A Minibinder for a Four-Helix Bundle Copper-Binding Protein

We begin with a helical minibinder of 94 residues that has no well-defined position on its target, a four-helix bundle copper-binding protein from Pseudomonadota. Every structure and outcome here is a computed prediction, and none comes from an experiment.

The starting design: MSASERLMRFANEALKIPPDDSEGYERARDEILDILDDADELGGVDDLAVEAYMRLRKVEKAARMRRPNAREEAERFRAQLRRVKAKLRADAAQ

The target: MPGVRQTAALQGCIVDCLECYSLCKQEAMNRCLEAGGPHVRPDHFRLMDDCAGICRTAADFMLSSSSFYPKVCAVCAEICDACAQSCEDIGGMDDCARACRGCAQSCRRLELPPSRGQRFG

The two are predicted to dock like this:
Amino acid sequence: MPGVRQTAALQGCIVDCLECYSLCKQEAMNRCLEAGGPHVRPDHFRLMDDCAGICRTAADFMLSSSSFYPKVCAVCAEICDACAQSCEDIGGMDDCARACRGCAQSCRRLELPPSRGQRFG
Amino acid sequence: MSASERLMRFANEALKIPPDDSEGYERARDEILDILDDADELGGVDDLAVEAYMRLRKVEKAARMRRPNAREEAERFRAQLRRVKAKLRADAAQ
Repeated sequence: MPGVRQTAALQGCIVDCLECYSLCKQEAMNRCLEAGGPHVRPDHFRLMDDCAGICRTAADFMLSSSSFYPKVCAVCAEICDACAQSCEDIGGMDDCARACRGCAQSCRRLELPPSRGQRFG
Repeated sequence: MSASERLMRFANEALKIPPDDSEGYERARDEILDILDDADELGGVDDLAVEAYMRLRKVEKAARMRRPNAREEAERFRAQLRRVKAKLRADAAQ
């Protein structure tokens, strides 16, 4: 199916989401739990869990060519930015913050197809 | 400037990026993606250019994380850029 490899942006976003999911899940369940304190503050920890979940879901929708993936990517970008901000505020989570920022950027490239006339939603 | 001309210029400049320059690779990654997103059609070079973008993503991460294979990833990326350039030259000669 060579013709279904549509854009570099889509392929890159799938990889970014899977890596972000893996990193956020691993950091939350290991490093954050071991560090304690601000790393397990409920608002931060929920953002880490939300980010892991939405990134996995976004990758799923993109892999399946769902017509809804632009909407899922829009939500993913918003959550990834919030998670990255939380990681930056705490400090010592630079790899996670960078992964979340990069994933958000990739997702934003895919969230809006309005230059093609029709809007979703 | 045509998408093919942009891609040729990109390839020439990206071949100059030092193997450990993660910021240079990051900028190049964004640039080639813009070229690919803006292009109406790249013809037969399209698949080669997408592969170059995917390799560039790997070398940027390897350089940024200071991984032992960063030089190998950089060489694989450079090899792919040379394939892109060769195809662009062949297409222009038609």

Each candidate makes substitutions in the baseline, our best binder so far, and is compared with it.

1. Take E26N+D37E, both on the binder's helix 2. Without a reliable starting pose, we cannot say what Glu26 or Asp37 touches. Predicted binding after the pair is greatly improved. Asn26 hydrogen-bonds to the target's Gln105, while Glu37 forms a salt bridge with its Arg109 and rests against its Phe120. Shedding one charge and extending another may both help. This becomes the baseline.

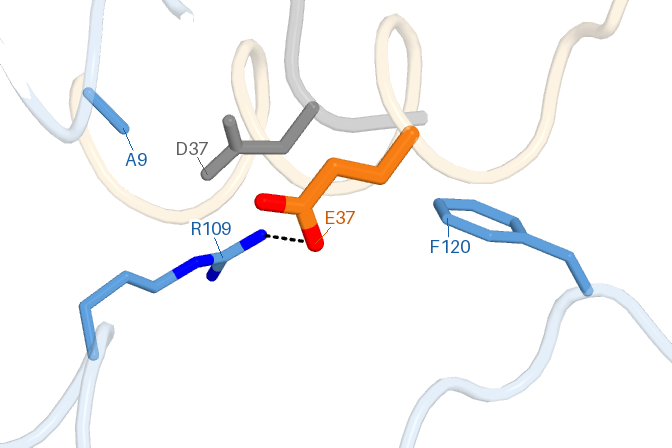
D37E beside target Ala9, Arg109 and Phe120, with the old side chain gray, the new one orange and target residues blue. Here and below, any dashes link polar atoms that lie close in one sampled model; the text follows the consensus of the predictions, so the two can differ.

2. Next is D30T+Y53A+R64Y. Asp30 grazes the target's Arg109. On helix 3, Tyr53 covers target Ala8 and Ala9, and Arg64 lies against target Arg98 and Gly102, hydrogen-bonding to the former's backbone. The model suggests that affinity ends up far lower, with no dependable pose. Losing the aromatic cover or the backbone bond could be responsible.

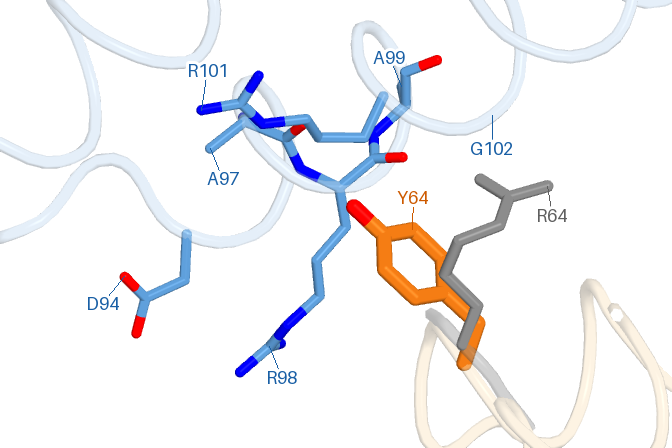
R64Y, overlaid on the baseline's pose, near target Arg98, Ala99 and Gly102.

3. E37D+R66G shortens the glutamate that reaches target Arg109 and removes a loop arginine lying against target Arg98. Against the baseline, the predicted advantage goes heavily to the baseline. The candidate has no clear placement. Aspartate may fall short of its partner, or glycine may loosen the loop.

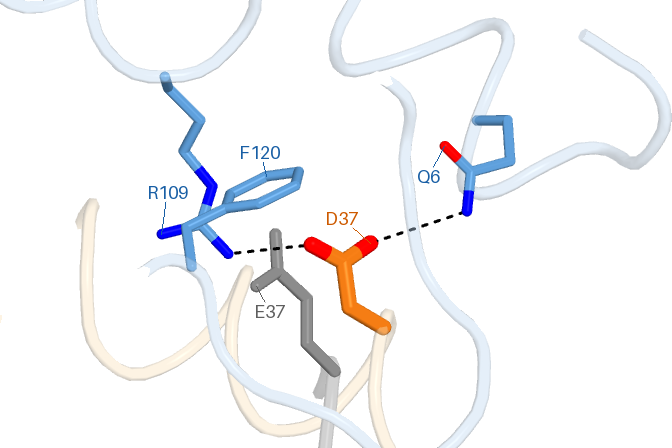
E37D with target Gln6, Arg109 and Phe120.

4. Now, when it comes to N26H, which replaces the asparagine bonded to target Gln105, modelled binding gets worse. His26 still touches that glutamine but makes no hydrogen bond, which suggests the small amide has the more suitable geometry.

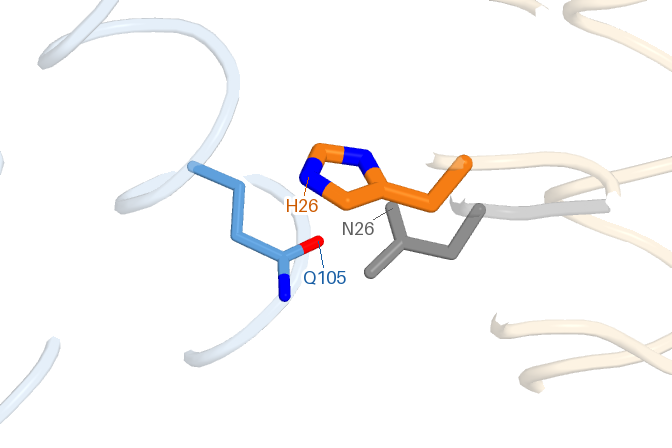
N26H beside target Gln105.

5. In L33W+V50L+R66E, Leu33 starts out against the target's Ala9 and Arg109, Val50 brushes its Ala8, and Arg66 lies against its Arg98. Computed binding is sharply down, and the binder finds no settled position. Crowding by the larger side chains is plausible, though we cannot separate the three.

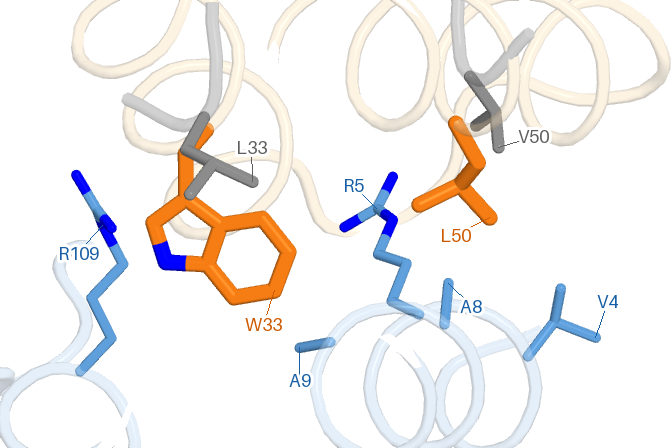
L33W+V50L among target Val4, Arg5, Ala8, Ala9 and Arg109.

6. R29A trims a helix 2 arginine that only skims target Gln105 and Ser106. Binding afterward is predicted to be much improved. Ala29 itself hardly touches the target, but the binder shifts. Asn26 now hydrogen-bonds to target Arg109, and Leu33 reaches target Arg5. Meanwhile Asp34 and Glu37 give up salt bridges to target Arg109, and Tyr53 leaves target Ala9. Removing a positive charge near the target's Arg109 probably permits a better seating. We carry this forward.

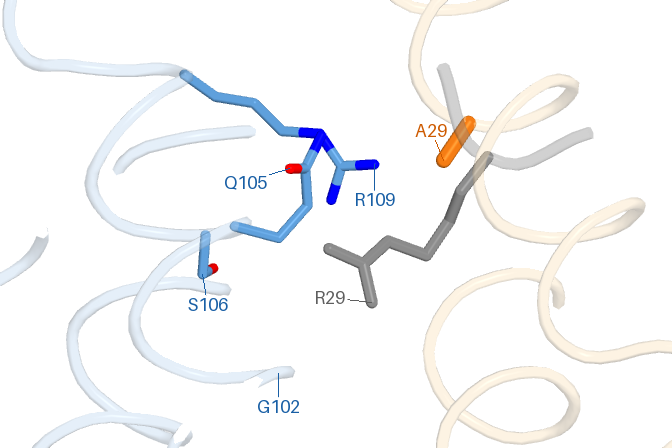
R29A near target Gln105, Ser106 and Arg109.

7. Consider P18D+L33V+R66E. Pro18, in a loop, has no lasting contact; Leu33 sits among target Arg5, Ala9 and Arg109; Arg66 adjoins target Arg98. The model puts affinity far lower than before. Glu66 gains a salt bridge to target Arg98, but Val33 scarcely reaches the target, and the pose moves, breaking a bridge between Glu37 and target Arg5. The new charge pair apparently cannot offset the losses.

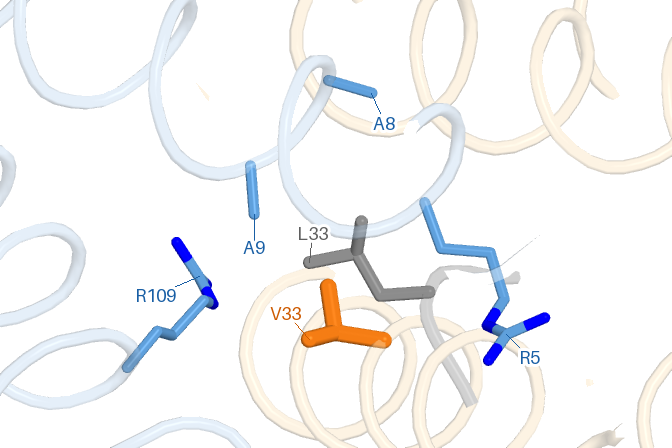
L33V with target Arg5, Ala9 and Arg109.

8. D30P+L33G+R66E changes that same leucine and loop arginine, along with Asp30, now salt-bridged to target Arg109. The computed comparison strongly favors the baseline. No reliable pose emerges, perhaps because proline and glycine both tend to destabilize helices, besides removing contacting side chains here.

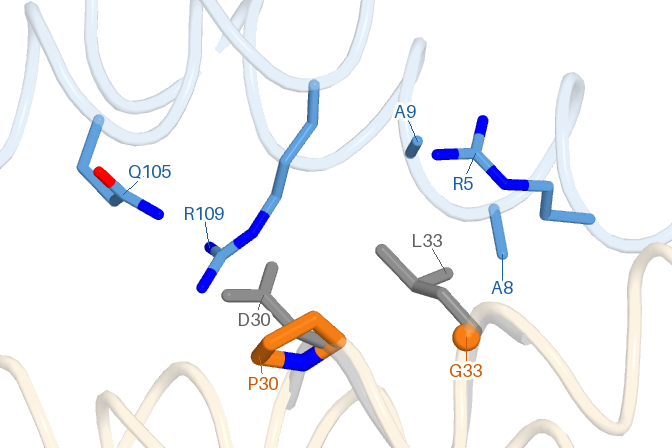
D30P+L33G, overlaid on the baseline's pose, near target Arg5, Ala9 and Arg109.

9. We turn to A29L+D46V+M54Y. Ala29 grazes target Arg109; on helix 3, Asp46 has no steady partner and Met54 touches target Ala8 and Gln11. Here predicted binding gets better. Leu29 leans on the target's Arg109, Val46 on its Val4 and Tyr54 on its Ala8. Added nonpolar contact is a likely reason, though no single substitution can take the credit. All three enter the baseline.

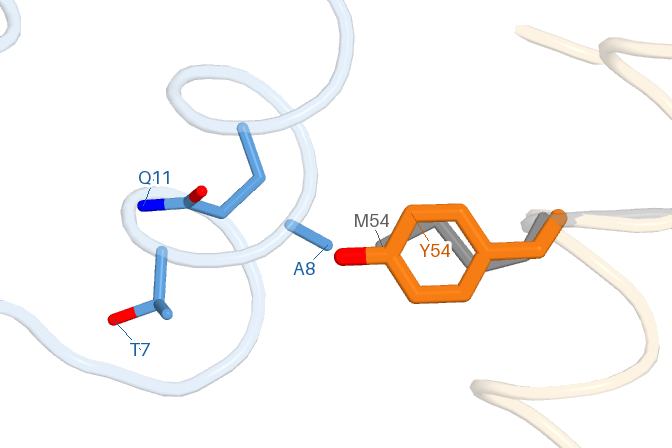
M54Y beside target Thr7, Ala8 and Gln11.

10. L33W alone replaces the leucine nestled among target Arg5, Ala9 and Arg109. Modelled binding is steeply down. Trp33 keeps those neighbors, adding target Gln6 and a backbone hydrogen bond with target Arg5. Elsewhere, however, Asn26 loses its backbone bond with target Arg109, and Leu36 leaves target Val4. The large ring seems to gain its contacts at the expense of the surrounding fit.

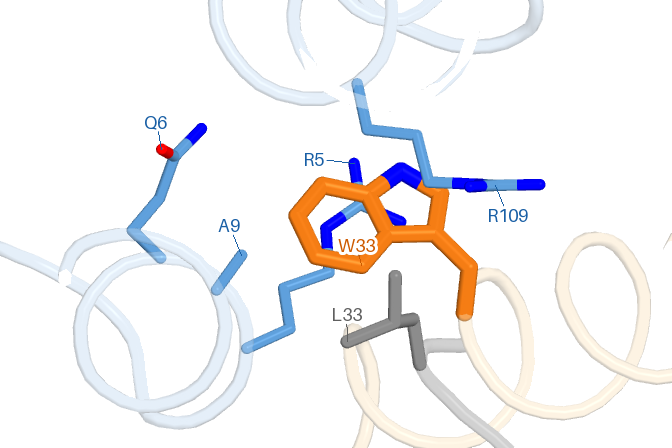
L33W among target Arg5, Gln6, Ala9 and Arg109.

11. Y53F removes the hydroxyl from the ring covering target Ala8. Expected binding afterward is essentially unchanged. Phe53 covers the same alanine, so the hydroxyl appears dispensable. The baseline keeps tyrosine.

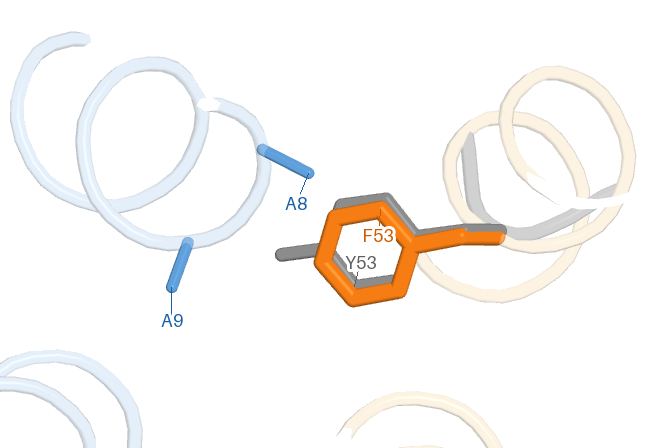
Y53F beside target Ala8 and Ala9.

12. L29Q puts an amide where leucine leans on target Arg109. The model suggests this leaves affinity about where it was. Gln29 keeps the contact and adds a hydrogen bond to that arginine, perhaps only repaying the cost of shedding water. Leucine stays.

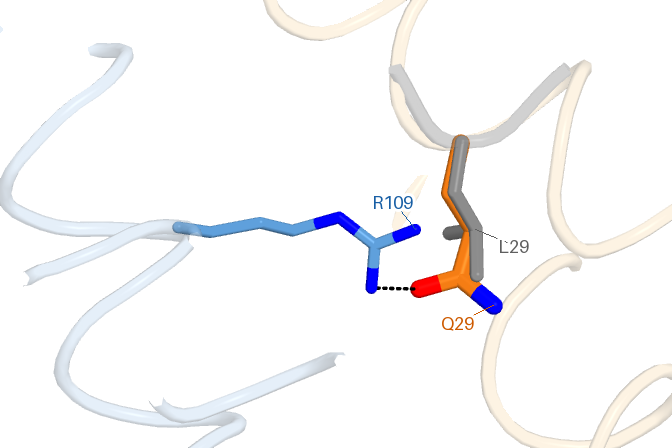
L29Q beside target Arg109.

13. L33W+R66Y puts aromatics in place of the leucine by target Arg5, Ala9 and Arg109 and the arginine by target Arg98. The baseline has a large predicted advantage. Tyr66 still touches its neighbor, and new contacts include a salt bridge from Asp34 to target Arg5. Yet Asn26 and Leu36 suffer the same losses as with L33W alone, which points to the tryptophan.

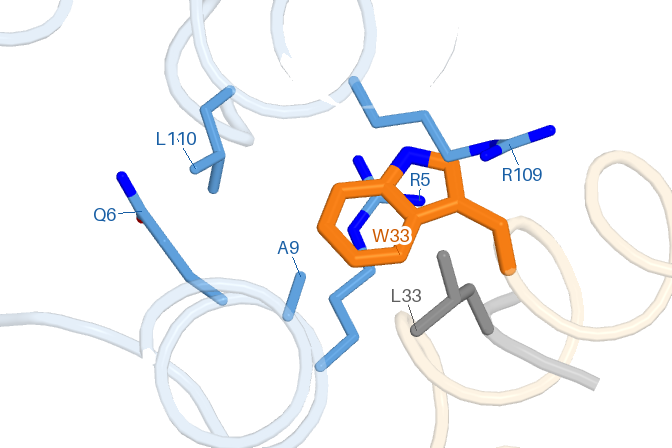
L33W with target Arg5, Gln6, Ala9, Arg109 and Leu110.

14. Now for L29Y+R57L. Leu29 touches target Arg109, while Arg57, on helix 3, lies over target Gly12, hydrogen-bonds to its backbone and forms a salt bridge with target Asp16. Computed binding gets much worse. Tyr29 keeps its contact, but Leu57 merely brushes the glycine. Asn26 also loses its backbone bond, and Tyr54 leaves target Ala8. The missing arginine bonds are a likely cause, although tyrosine's bulk may contribute.

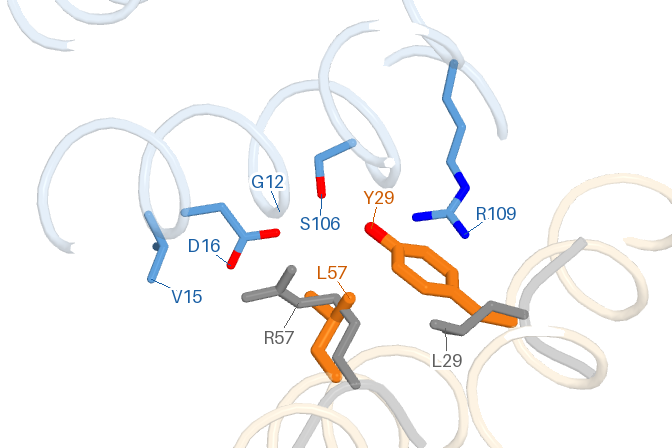
L29Y+R57L with target Gly12, Asp16 and Arg109.

15. E41D+R64F alters Glu41, a helix 2 residue skimming target Arg116, and Arg64, which bonds to the backbone of target Arg98 and covers target Gly102. Predicted binding is far below the baseline. Asp41 has no stable contact, and Phe64 retains only packing against target Arg98. The ring cannot supply the hydrogen bond, which may explain part of the drop.

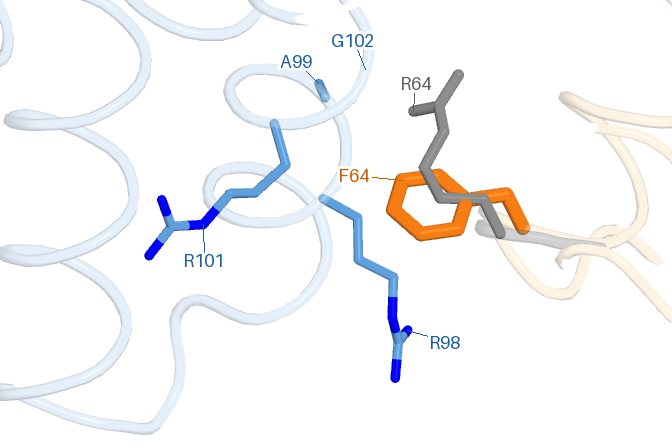
R64F near target Arg98, Ala99 and Gly102.

16. L33Y+D38Q+M65W changes the leucine by target Arg5, Ala9 and Arg109, an aspartate salt-bridged to target Arg116, and a methionine resting on target Asp95, Arg98 and Ala99. Modelled binding afterward is greatly reduced. With no trustworthy pose, we can only suspect oversized rings, the lost charge, or both.

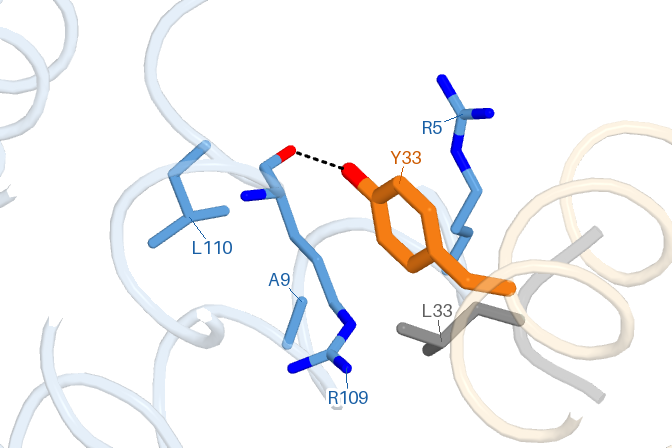
L33Y among target Arg5, Ala9, Arg109 and Leu110.

17. R64L changes only the arginine that meets target Arg98 and Gly102. The model suggests affinity is lower than before. Leu64 touches the target arginine but loses both the backbone bond and the glycine contact, while Tyr54 slips from target Ala8. As with phenylalanine, nonpolar contact seems an incomplete substitute for arginine's reach and hydrogen bonding.

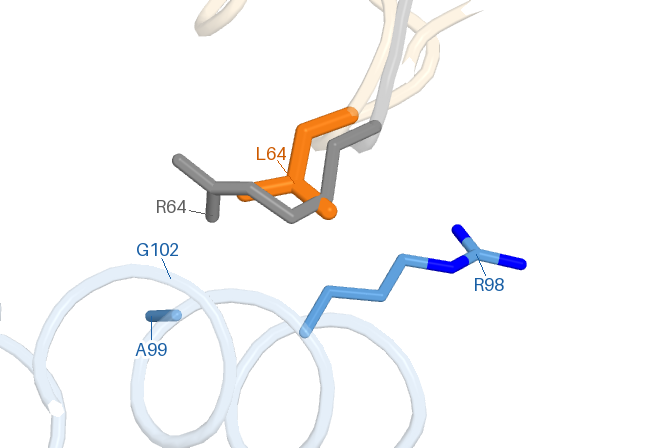
R64L near target Arg98, Ala99 and Gly102.

18. D38E lengthens the helix 2 acid paired with target Arg116. Against the baseline, the prediction is roughly a tie. Glu38 holds no steady contact, so this salt bridge to a target loop may contribute little. Aspartate stays.

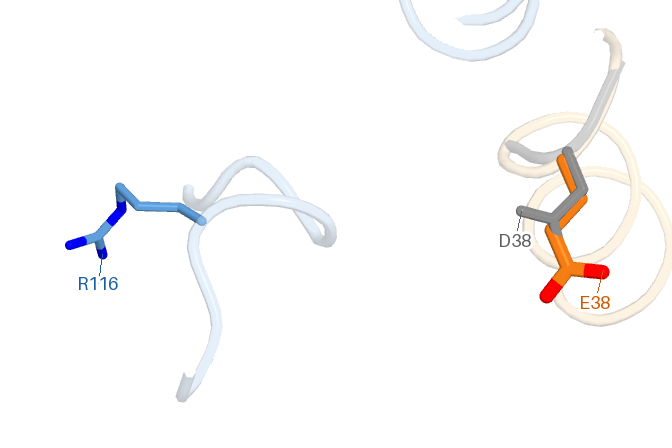
D38E beside target Arg116.

The best design overall is candidate 9, which carries E26N+R29L+D37E+D46V+M54Y relative to the start. It is predicted to bind far better than the start, with a confidently modelled interface.

Its sequence: MSASERLMRFANEALKIPPDDSEGYNRALDEILDILEDADELGGVVDLAVEAYYRLRKVEKAARMRRPNAREEAERFRAQLRRVKAKLRADAAQ

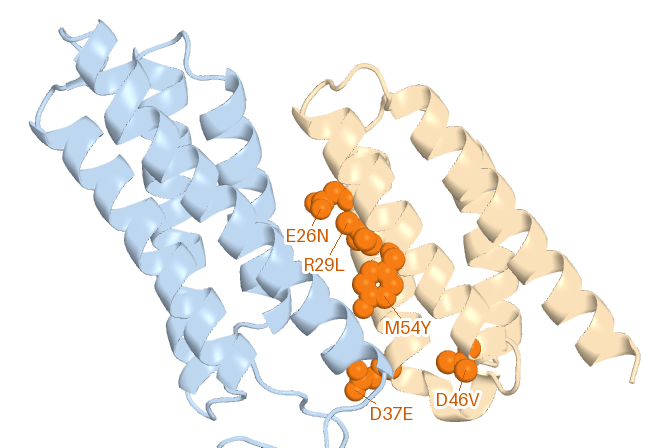
The whole final complex, with the target pale blue, the binder pale orange and side chains that differ from the start as orange spheres.

So what does this target want? Along binder helix 2, the predictions favor surrounding the target's Arg109 with a hydrogen-bonding Asn26, an acidic Asp30 and an uncharged residue at 29, where leucine and glutamine do about equally well. They favor leucine at 33, fitted among target Arg5, Ala9 and Arg109. The binder's nonpolar Leu36, Ala39 and Val46 gather around target Val4, and Glu37 ends up against target Arg116.

Along helix 3, the favored design sets aromatic rings at 53 and 54 over target Ala8. Long, positive side chains follow: Arg57 pairs with target Asp16, Lys61 with target Asp16 and Glu19, and Arg64 reaches the backbone of target Arg98, with Met65 packed alongside.

The predictions argue against arginine at binder position 29, histidine at 26, tryptophan at 33 and nonpolar replacements for Arg64. Other replacements for Leu33, helix breakers in helix 2 and the loss of Arg57 also fare poorly, though only ever alongside other substitutions. Above all, they favor preserving the fit of both helices over adding contacts at any one spot.